User: The target is a CDGSH-type iron-binding zinc finger domain protein from birds (Neognathae): MRMLSPAALVTLVRAAAGGGVRRCRAPPAGPRIPAVRRSSGAPQPVVAAKEPFPVELKAGKTYAWCSCGHSKRQPFCDGAHKKAAPGLSPLRFTPAEDALVWLCGCKRTRTPPYCDGTHKEEAVQGAPLPPRP
The starting antibody Fv is: VH: DVQLQESGPSLVKPSQTLSLTCSVTGDSRTSGYWSWIRKFPGNRLEYMGYVYSNIYTNYNPSLKSRISITRDTSKNQYYLDLNSVTTEDTATYYCANSLYVYWGQGTLVTVSA VL: DIVLTQSPATLSVTPGNSVSLSCRASQSVYSYLHWYQQKSHESPRLLIKAASERLSGIPSRFSGSGSGTDFTLSINSVETEDFGMYFCQQYASLPPTFGGGTKLEIK

Computed backbone of the complex, before any changes:
Amino acid sequence: MRMLSPAALVTLVRAAAGGGVRRCRAPPAGPRIPAVRRSSGAPQPVVAAKEPFPVELKAGKTYAWCSCGHSKRQPFCDGAHKKAAPGLSPLRFTPAEDALVWLCGCKRTRTPPYCDGTHKEEAVQGAPLPPRP
Amino acid sequence: DVQLQESGPSLVKPSQTLSLTCSVTGDSRTSGYWSWIRKFPGNRLEYMGYVYSNIYTNYNPSLKSRISITRDTSKNQYYLDLNSVTTEDTATYYCANSLYVYWGQGTLVTVSA
Amino acid sequence: DIVLTQSPATLSVTPGNSVSLSCRASQSVYSYLHWYQQKSHESPRLLIKAASERLSGIPSRFSGSGSGTDFTLSINSVETEDFGMYFCQQYASLPPTFGGGTKLEIK
């Protein structure tokens, strides 16, 4: 599927420096954190699924989309990011209207939390999936 | 209840743009997103796409960017534009809500020289 | 795209008898599958959502079952108004796709 989503959605972007990313700037010193995870930026999200998740959204309900890929309750946050992906946080959104949407499972979408078709790329299709809960 | 009605031309020439309107009345909570589906001769159904609000669209890749679905919230109308039609686009066109509970009555569009 | 194969293509039945219609997906669609009825010159009518959830107003003689790749629509004691086309539709993968349909006709 190819999804065409507006870029106006609220995003939690962990990309390199530049607008919208949280804590992308690294300190100059070596690792201040004892974990094997590097460094200066947020960890790269893992691919949680190679297909988007269809979800019936309810108007007025706040959802927390898993941005890190580690949640056992995909596509939604279960707190796993706090340990597995510090520096990433869920994207919270409250739809104004009931909707059937496809939420990103690969965590590589350029229009979070909505699927934009990025999951069809070779890098996503070849990625290992986490064990199912 | 939500009611849907398709309108537009029943005959379109090849290479032209097919333009249809879906007029929606009733419960405003479901008016935020609507889809277009078509049924070809021989009973094959095809999802075409949908629009949610003005911020999220989803289109079938088979339509190769020929498709545009837009919404006019002031008129509670949804529009389908399909560019560069061929005789293979002859079908009955339906609008439906994205939960697929409400469908329009369908409109037959014939593409013919 | 996920291909949905419906079988049989045509099913002839005497009213009062029970039938089962099959839908098989080319890959797992989990439970993200809808069943529709479409009578001649009418719009599709959603019968079963999410593989097994009968919509309000749909007679209890209709039921859906299955998950993954194999799905069944069952109609107990077919009535004359049930004749027509039946389609399955997956929405697990984009684009959503429909099966080719099963025609239910009077024997």
How does it sit on the target?

Expert: All structures and binding outcomes here are computed, not measured. Numbering is sequential along each chain; HC and LC mark the antibody's heavy and light chains, and unmarked residues are the target's.

Both chains meet the stretch from E97 to W102. HC Y33 and HC Y52 lie against A99, HC S98 hydrogen-bonds to the L100 backbone, and HC Y50, LC L94 and LC P96 surround W102. LC Y32 and LC Y91 cover P54. Framework residues add salt bridges: HC R71 with E97 and LC K49 with E56. This design is our first parent.

User: Briefly, how do HC N54S and HC Y56F change binding?

Expert: They leave predicted binding as is. HC 54 has no lasting contact either way, and phenylalanine rests on Y114 as tyrosine does, so the hydroxyl seems dispensable. The parent stays.

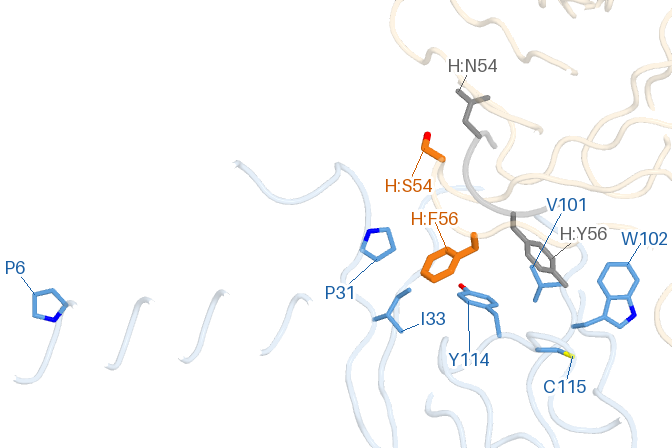
HC N54S and HC Y56F near Y114 and C115, with old side chains gray, new ones orange and target residues blue. Each close-up shows one of several predicted models, with close polar atoms joined by dashes; the text goes by what most predictions agree on, which may be fewer bonds.

User: I'm considering ordering LC Y32F with LC Y91K. Does it bind better or worse than the parent?

Expert: Far worse; predicted binding drops sharply. Both tyrosines cover P54 in the parent, while this candidate has no reliable placement. A charge at that nonpolar patch may be costly, but the substitutions cannot be separated.

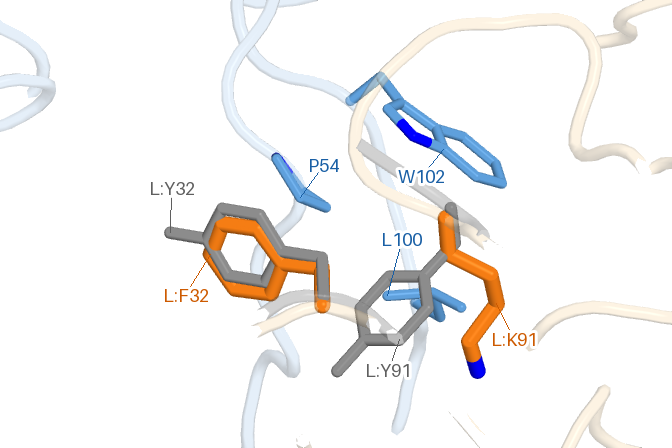
LC Y32F and LC Y91K overlaid on the parent's pose, near P54, L100 and W102.

User: Which way, if any, would HC Y56H and HC Y59F move binding?

Expert: Neither way; the prediction stays put. Histidine keeps the Y114 contact, and HC 59 remains off the interface.

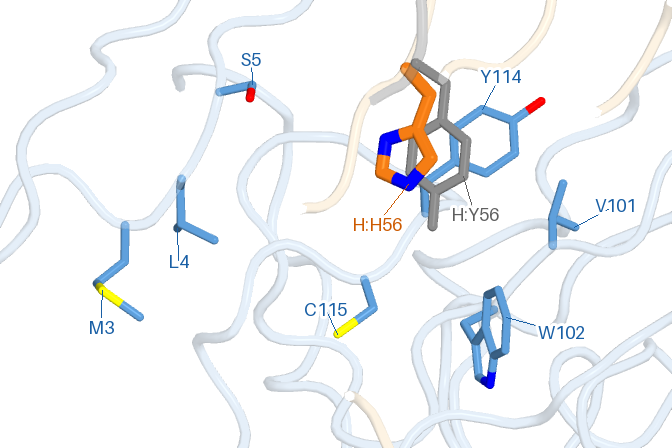
HC Y56H near Y114 and C115.

User: What do HC G32S and HC Y52F do to binding?

Expert: They leave it about the same in the model. The pose shifts, and HC F52 exchanges the tyrosine's E97 and A99 contacts for Y114. The HC S32 backbone now hydrogen-bonds to E97, perhaps compensating.

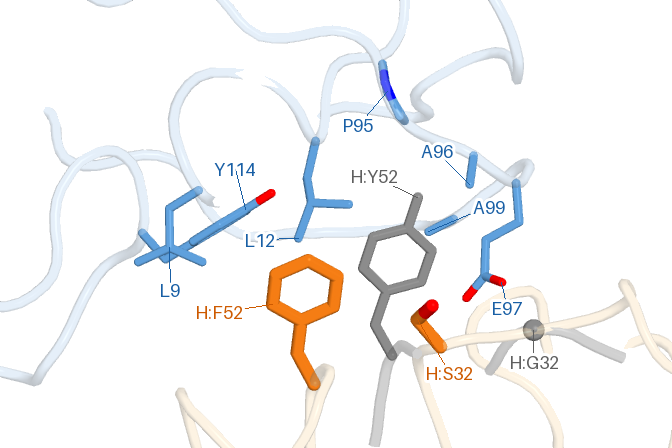
HC G32S and HC Y52F near E97, A99 and Y114.

User: Would HC T30R with HC Y33S bind better or worse?

Expert: Better; predicted binding improves, and this becomes the parent. HC S33 only grazes D98 through L100, where tyrosine pressed on A99. In the shifted pose, HC R30 and HC G32 make backbone-to-backbone hydrogen bonds with D98, and HC Y52 reaches V101 and Y114. Removing the ring may let the loop approach, though neither substitution is tested alone.

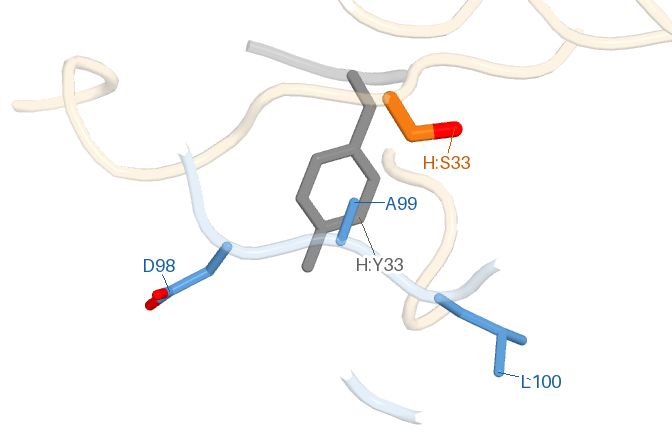
HC Y33S beside D98, A99 and L100.

User: In what direction would LC Y32S and LC L94Y move binding?

Expert: Downward, by prediction. Serine hardly reaches P54. LC Y94 keeps W102 and picks up P52, but gives up leucine's C115 contact and backbone hydrogen bond to K120. Either loss could matter.

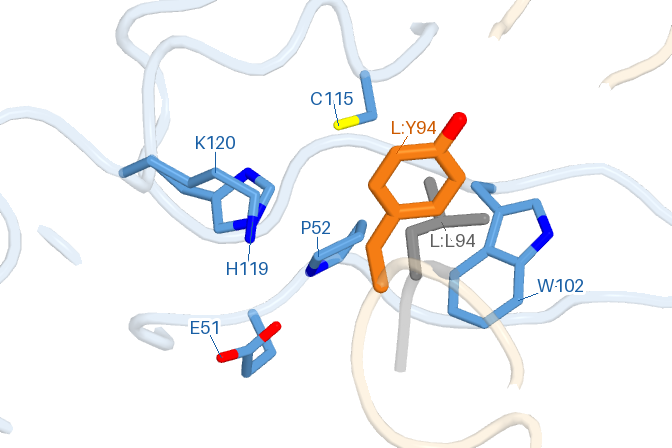
LC L94Y among P52, W102, C115 and K120.

User: How do HC S98D and HC L99F affect binding?

Expert: They leave computed binding as is. Aspartate preserves the hydrogen bond to the L100 backbone, and phenylalanine still touches E56 and L100. Both add contact with A99, without evident benefit.

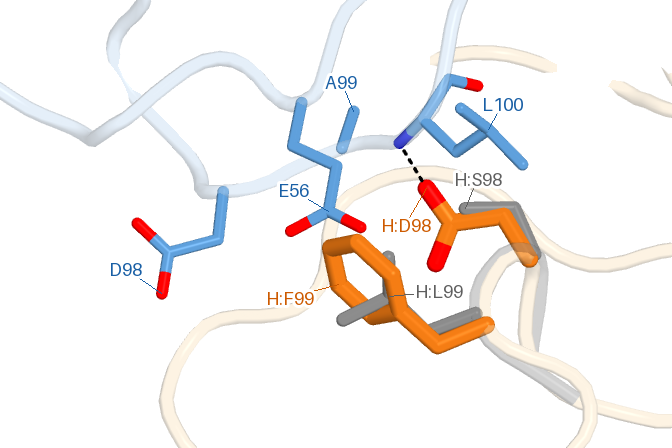
HC S98D and HC L99F near E56, A99 and L100.

User: If I order HC Y56A with LC Q27H, should I expect better or worse binding?

Expert: Neither; expect about the same. Alanine loses this parent's hydrogen bond to the C115 backbone but still touches Y114, now joined by HC I55. LC 27 loses only a glancing contact with E51.

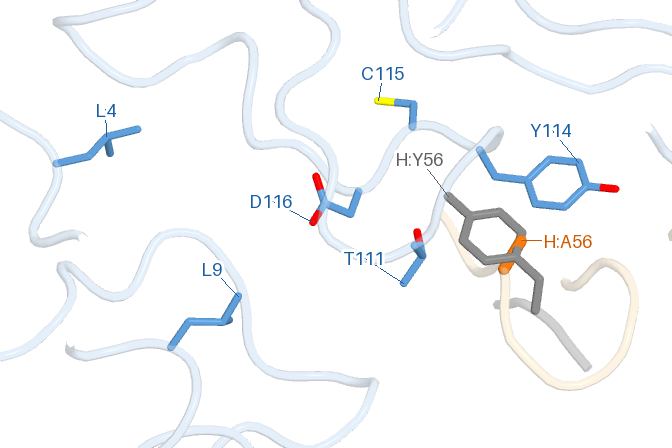
HC Y56A near T111, Y114 and C115.

User: Where would HC S33K and HC I55G take binding?

Expert: Downward in the model. HC 55 has no steady contact before or after. Lysine leans on L100, the pose shifts, and the HC R71 salt bridge disappears, along with hydrogen bonds to the L100 and C115 backbones. Crowding at HC 33 is plausible, although glycine could also loosen its loop.

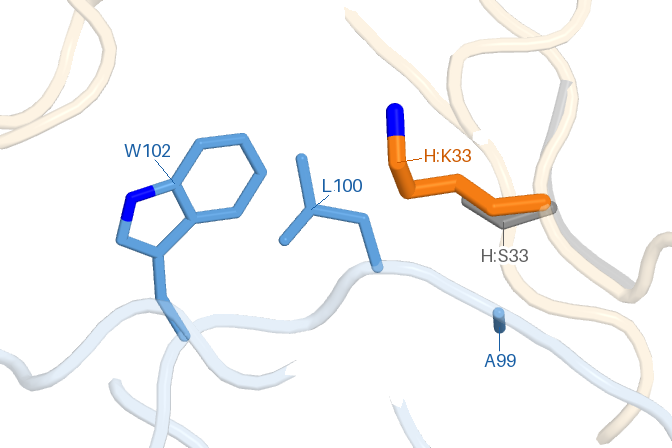
HC S33K near A99, L100 and W102, with the parent overlaid on the new pose.

User: Explain how HC S98W and LC Y32Q change binding.

Expert: They leave predicted binding about level. Tryptophan trades serine's hydrogen bond for packing against L100 and W102, while HC S33 takes over bonding to the L100 backbone. Glutamine still covers P54, so a ring seems unnecessary at LC 32.

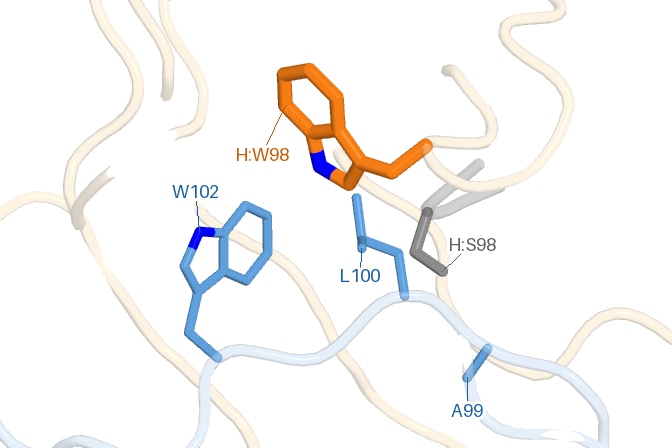
HC S98W near A99, L100 and W102.

User: Does HC Y50M with LC Y91I bind better or worse than the parent?

Expert: Neither; the prediction is similar. Methionine loses the W102 contact, and isoleucine moves from P54 to L100 while keeping its backbone hydrogen bond to W102. The contacts don't explain why these losses cost so little.

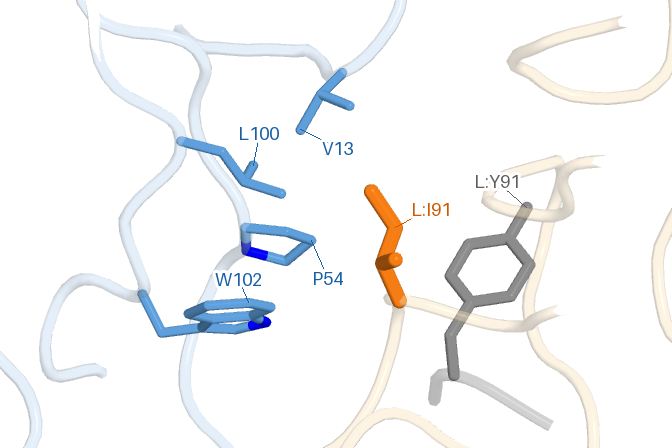
LC Y91I near P54, L100 and W102.

User: Which way would LC Y32W and LC Y91F push binding?

Expert: Downward, as modelled. Both rings still meet P54, and the backbone bond to W102 survives. The pose shifts, but these contacts offer no clear cause.

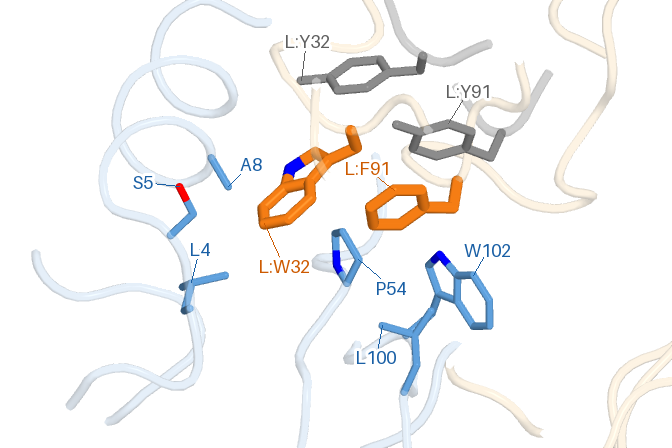
LC Y32W and LC Y91F near P54 and W102.

User: What is the effect of HC Y52I and LC P95K?

Expert: Predicted binding stays much as it is. Isoleucine keeps A99 but loses V101 and Y114, and lysine lacks proline's faint touch on K120. Hydrogen bonds to E51 and K120 go, perhaps offset by a new one from the LC S93 backbone to W102.

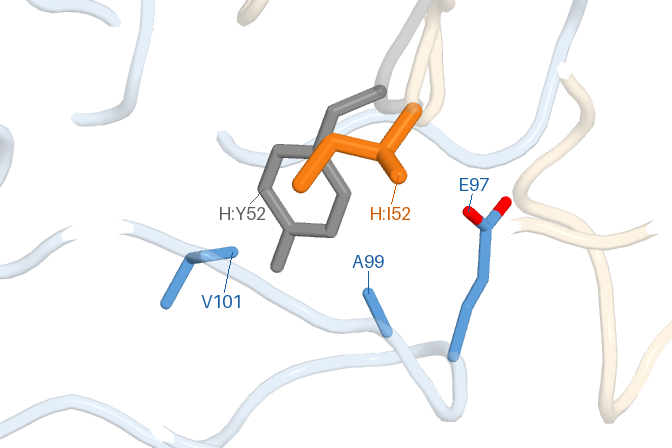
HC Y52I near E97, A99 and V101, with the parent overlaid on the new pose.

User: I'm weighing an order of LC K49S with LC Y91T. Better or worse?

Expert: Worse; computed binding drops. Serine cannot keep the E56 salt bridge, and threonine leaves P54 for L100 and W102. Since the isoleucine candidate also leaves P54 yet holds level, the lost charge pair is the likelier cause.

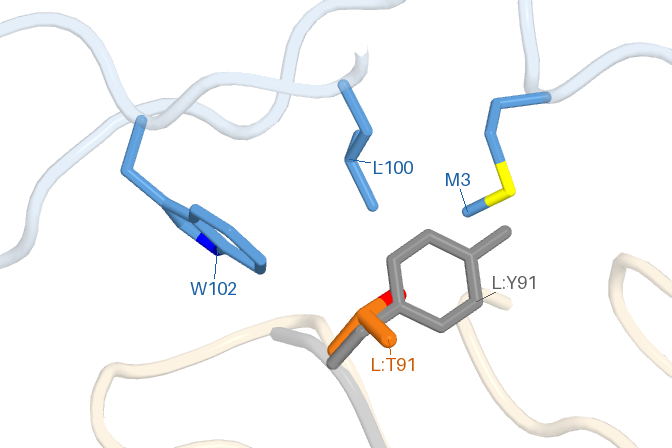
LC Y91T near L100 and W102, with the parent overlaid on the new pose.

User: In what direction, if any, would HC L99I and LC S93D move binding?

Expert: Upward, by prediction, making this the new parent. Isoleucine keeps E56 but releases L100. Aspartate swaps serine's hydrogen bond to E51 for one to H119, and nestles against P52 and H119. As the pose shifts, LC D1 pairs with K120, HC S53 bonds to E97, and HC S33 replaces HC S98 at the L100 backbone. Acidic groups plausibly suit H119 and K120, though the substitutions share the credit.

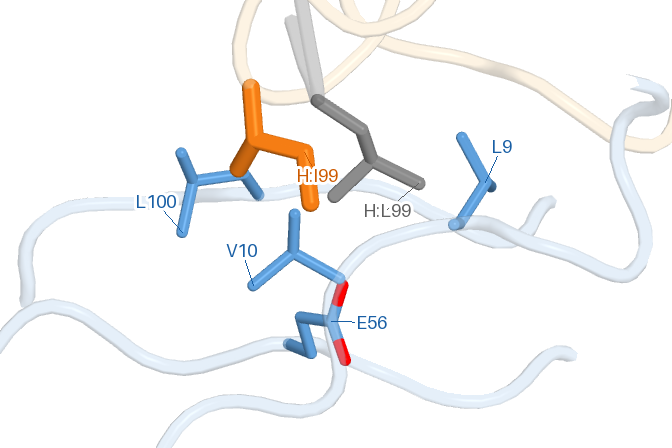
HC L99I near E56 and L100, with the previous parent overlaid on the new pose.

User: How do HC Y56F and HC I99R alter binding?

Expert: They leave the prediction about the same. Phenylalanine keeps T111 and Y114 but cannot hydrogen-bond to C115, while HC S98 regains its bond to L100. Arginine lies against E56 without forming a salt bridge.

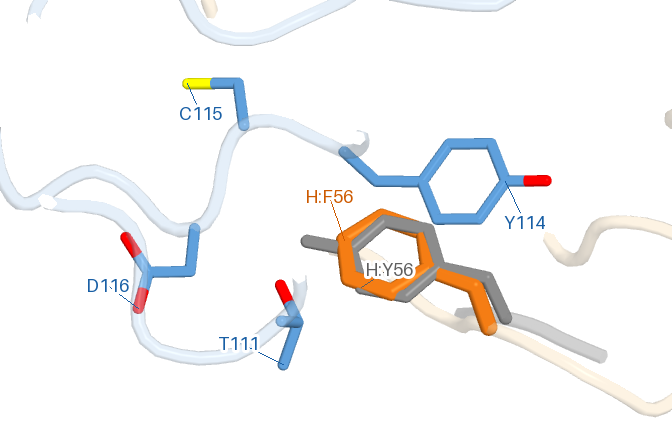
HC Y56F near T111, Y114 and C115.

User: Would HC G32T with LC Y91L be a better or worse binder to order?

Expert: Worse; expected binding falls. Threonine bonds to E97 in place of glycine's backbone pairing with D98, and leucine leaves P54 for W102. HC S33 also turns to E97, losing A99 and L100. Despite a new salt bridge from HC R29 to D98, the rearranged loop may fit less well, though leucine could contribute.

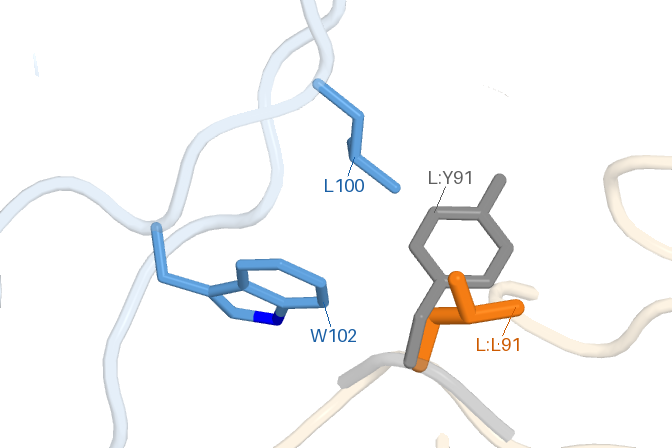
LC Y91L near L100 and W102, with the parent overlaid on the new pose.

User: Which design comes out best, and what does this target want?

Expert: The best carries HC T30R, HC Y33S, HC L99I and LC S93D: VH: DVQLQESGPSLVKPSQTLSLTCSVTGDSRRSGSWSWIRKFPGNRLEYMGYVYSNIYTNYNPSLKSRISITRDTSKNQYYLDLNSVTTEDTATYYCANSIYVYWGQGTLVTVSA VL: DIVLTQSPATLSVTPGNSVSLSCRASQSVYSYLHWYQQKSHESPRLLIKAASERLSGIPSRFSGSGSGTDFTLSINSVETEDFGMYFCQQYADLPPTFGGGTKLEIK
It is predicted to bind far better than the start, with moderate confidence in the interface.

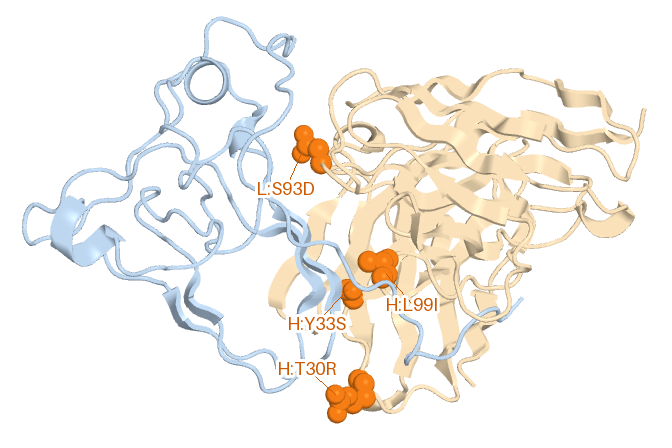
The final complex, with the target pale blue, the antibody pale orange and changed side chains as orange spheres.

The predictions favor an HC loop lying close along D98 to L100, with backbone bonds from HC 30 and HC 32 and a small polar residue at HC 33. On the other chain, they favor aspartate at LC 93 beside H119, leucine at LC 94 against W102, and tyrosines at LC 32 and LC 91 over P54. They also support keeping HC R71 and LC K49 opposite E97 and E56. HC 52, 56, 98 and 99 accept varied side chains.

They argue against bulk at HC 33, removing the LC 49 charge, and most changes at LC 91, especially lysine. Because every candidate pairs substitutions, each preference for a single position remains an inference.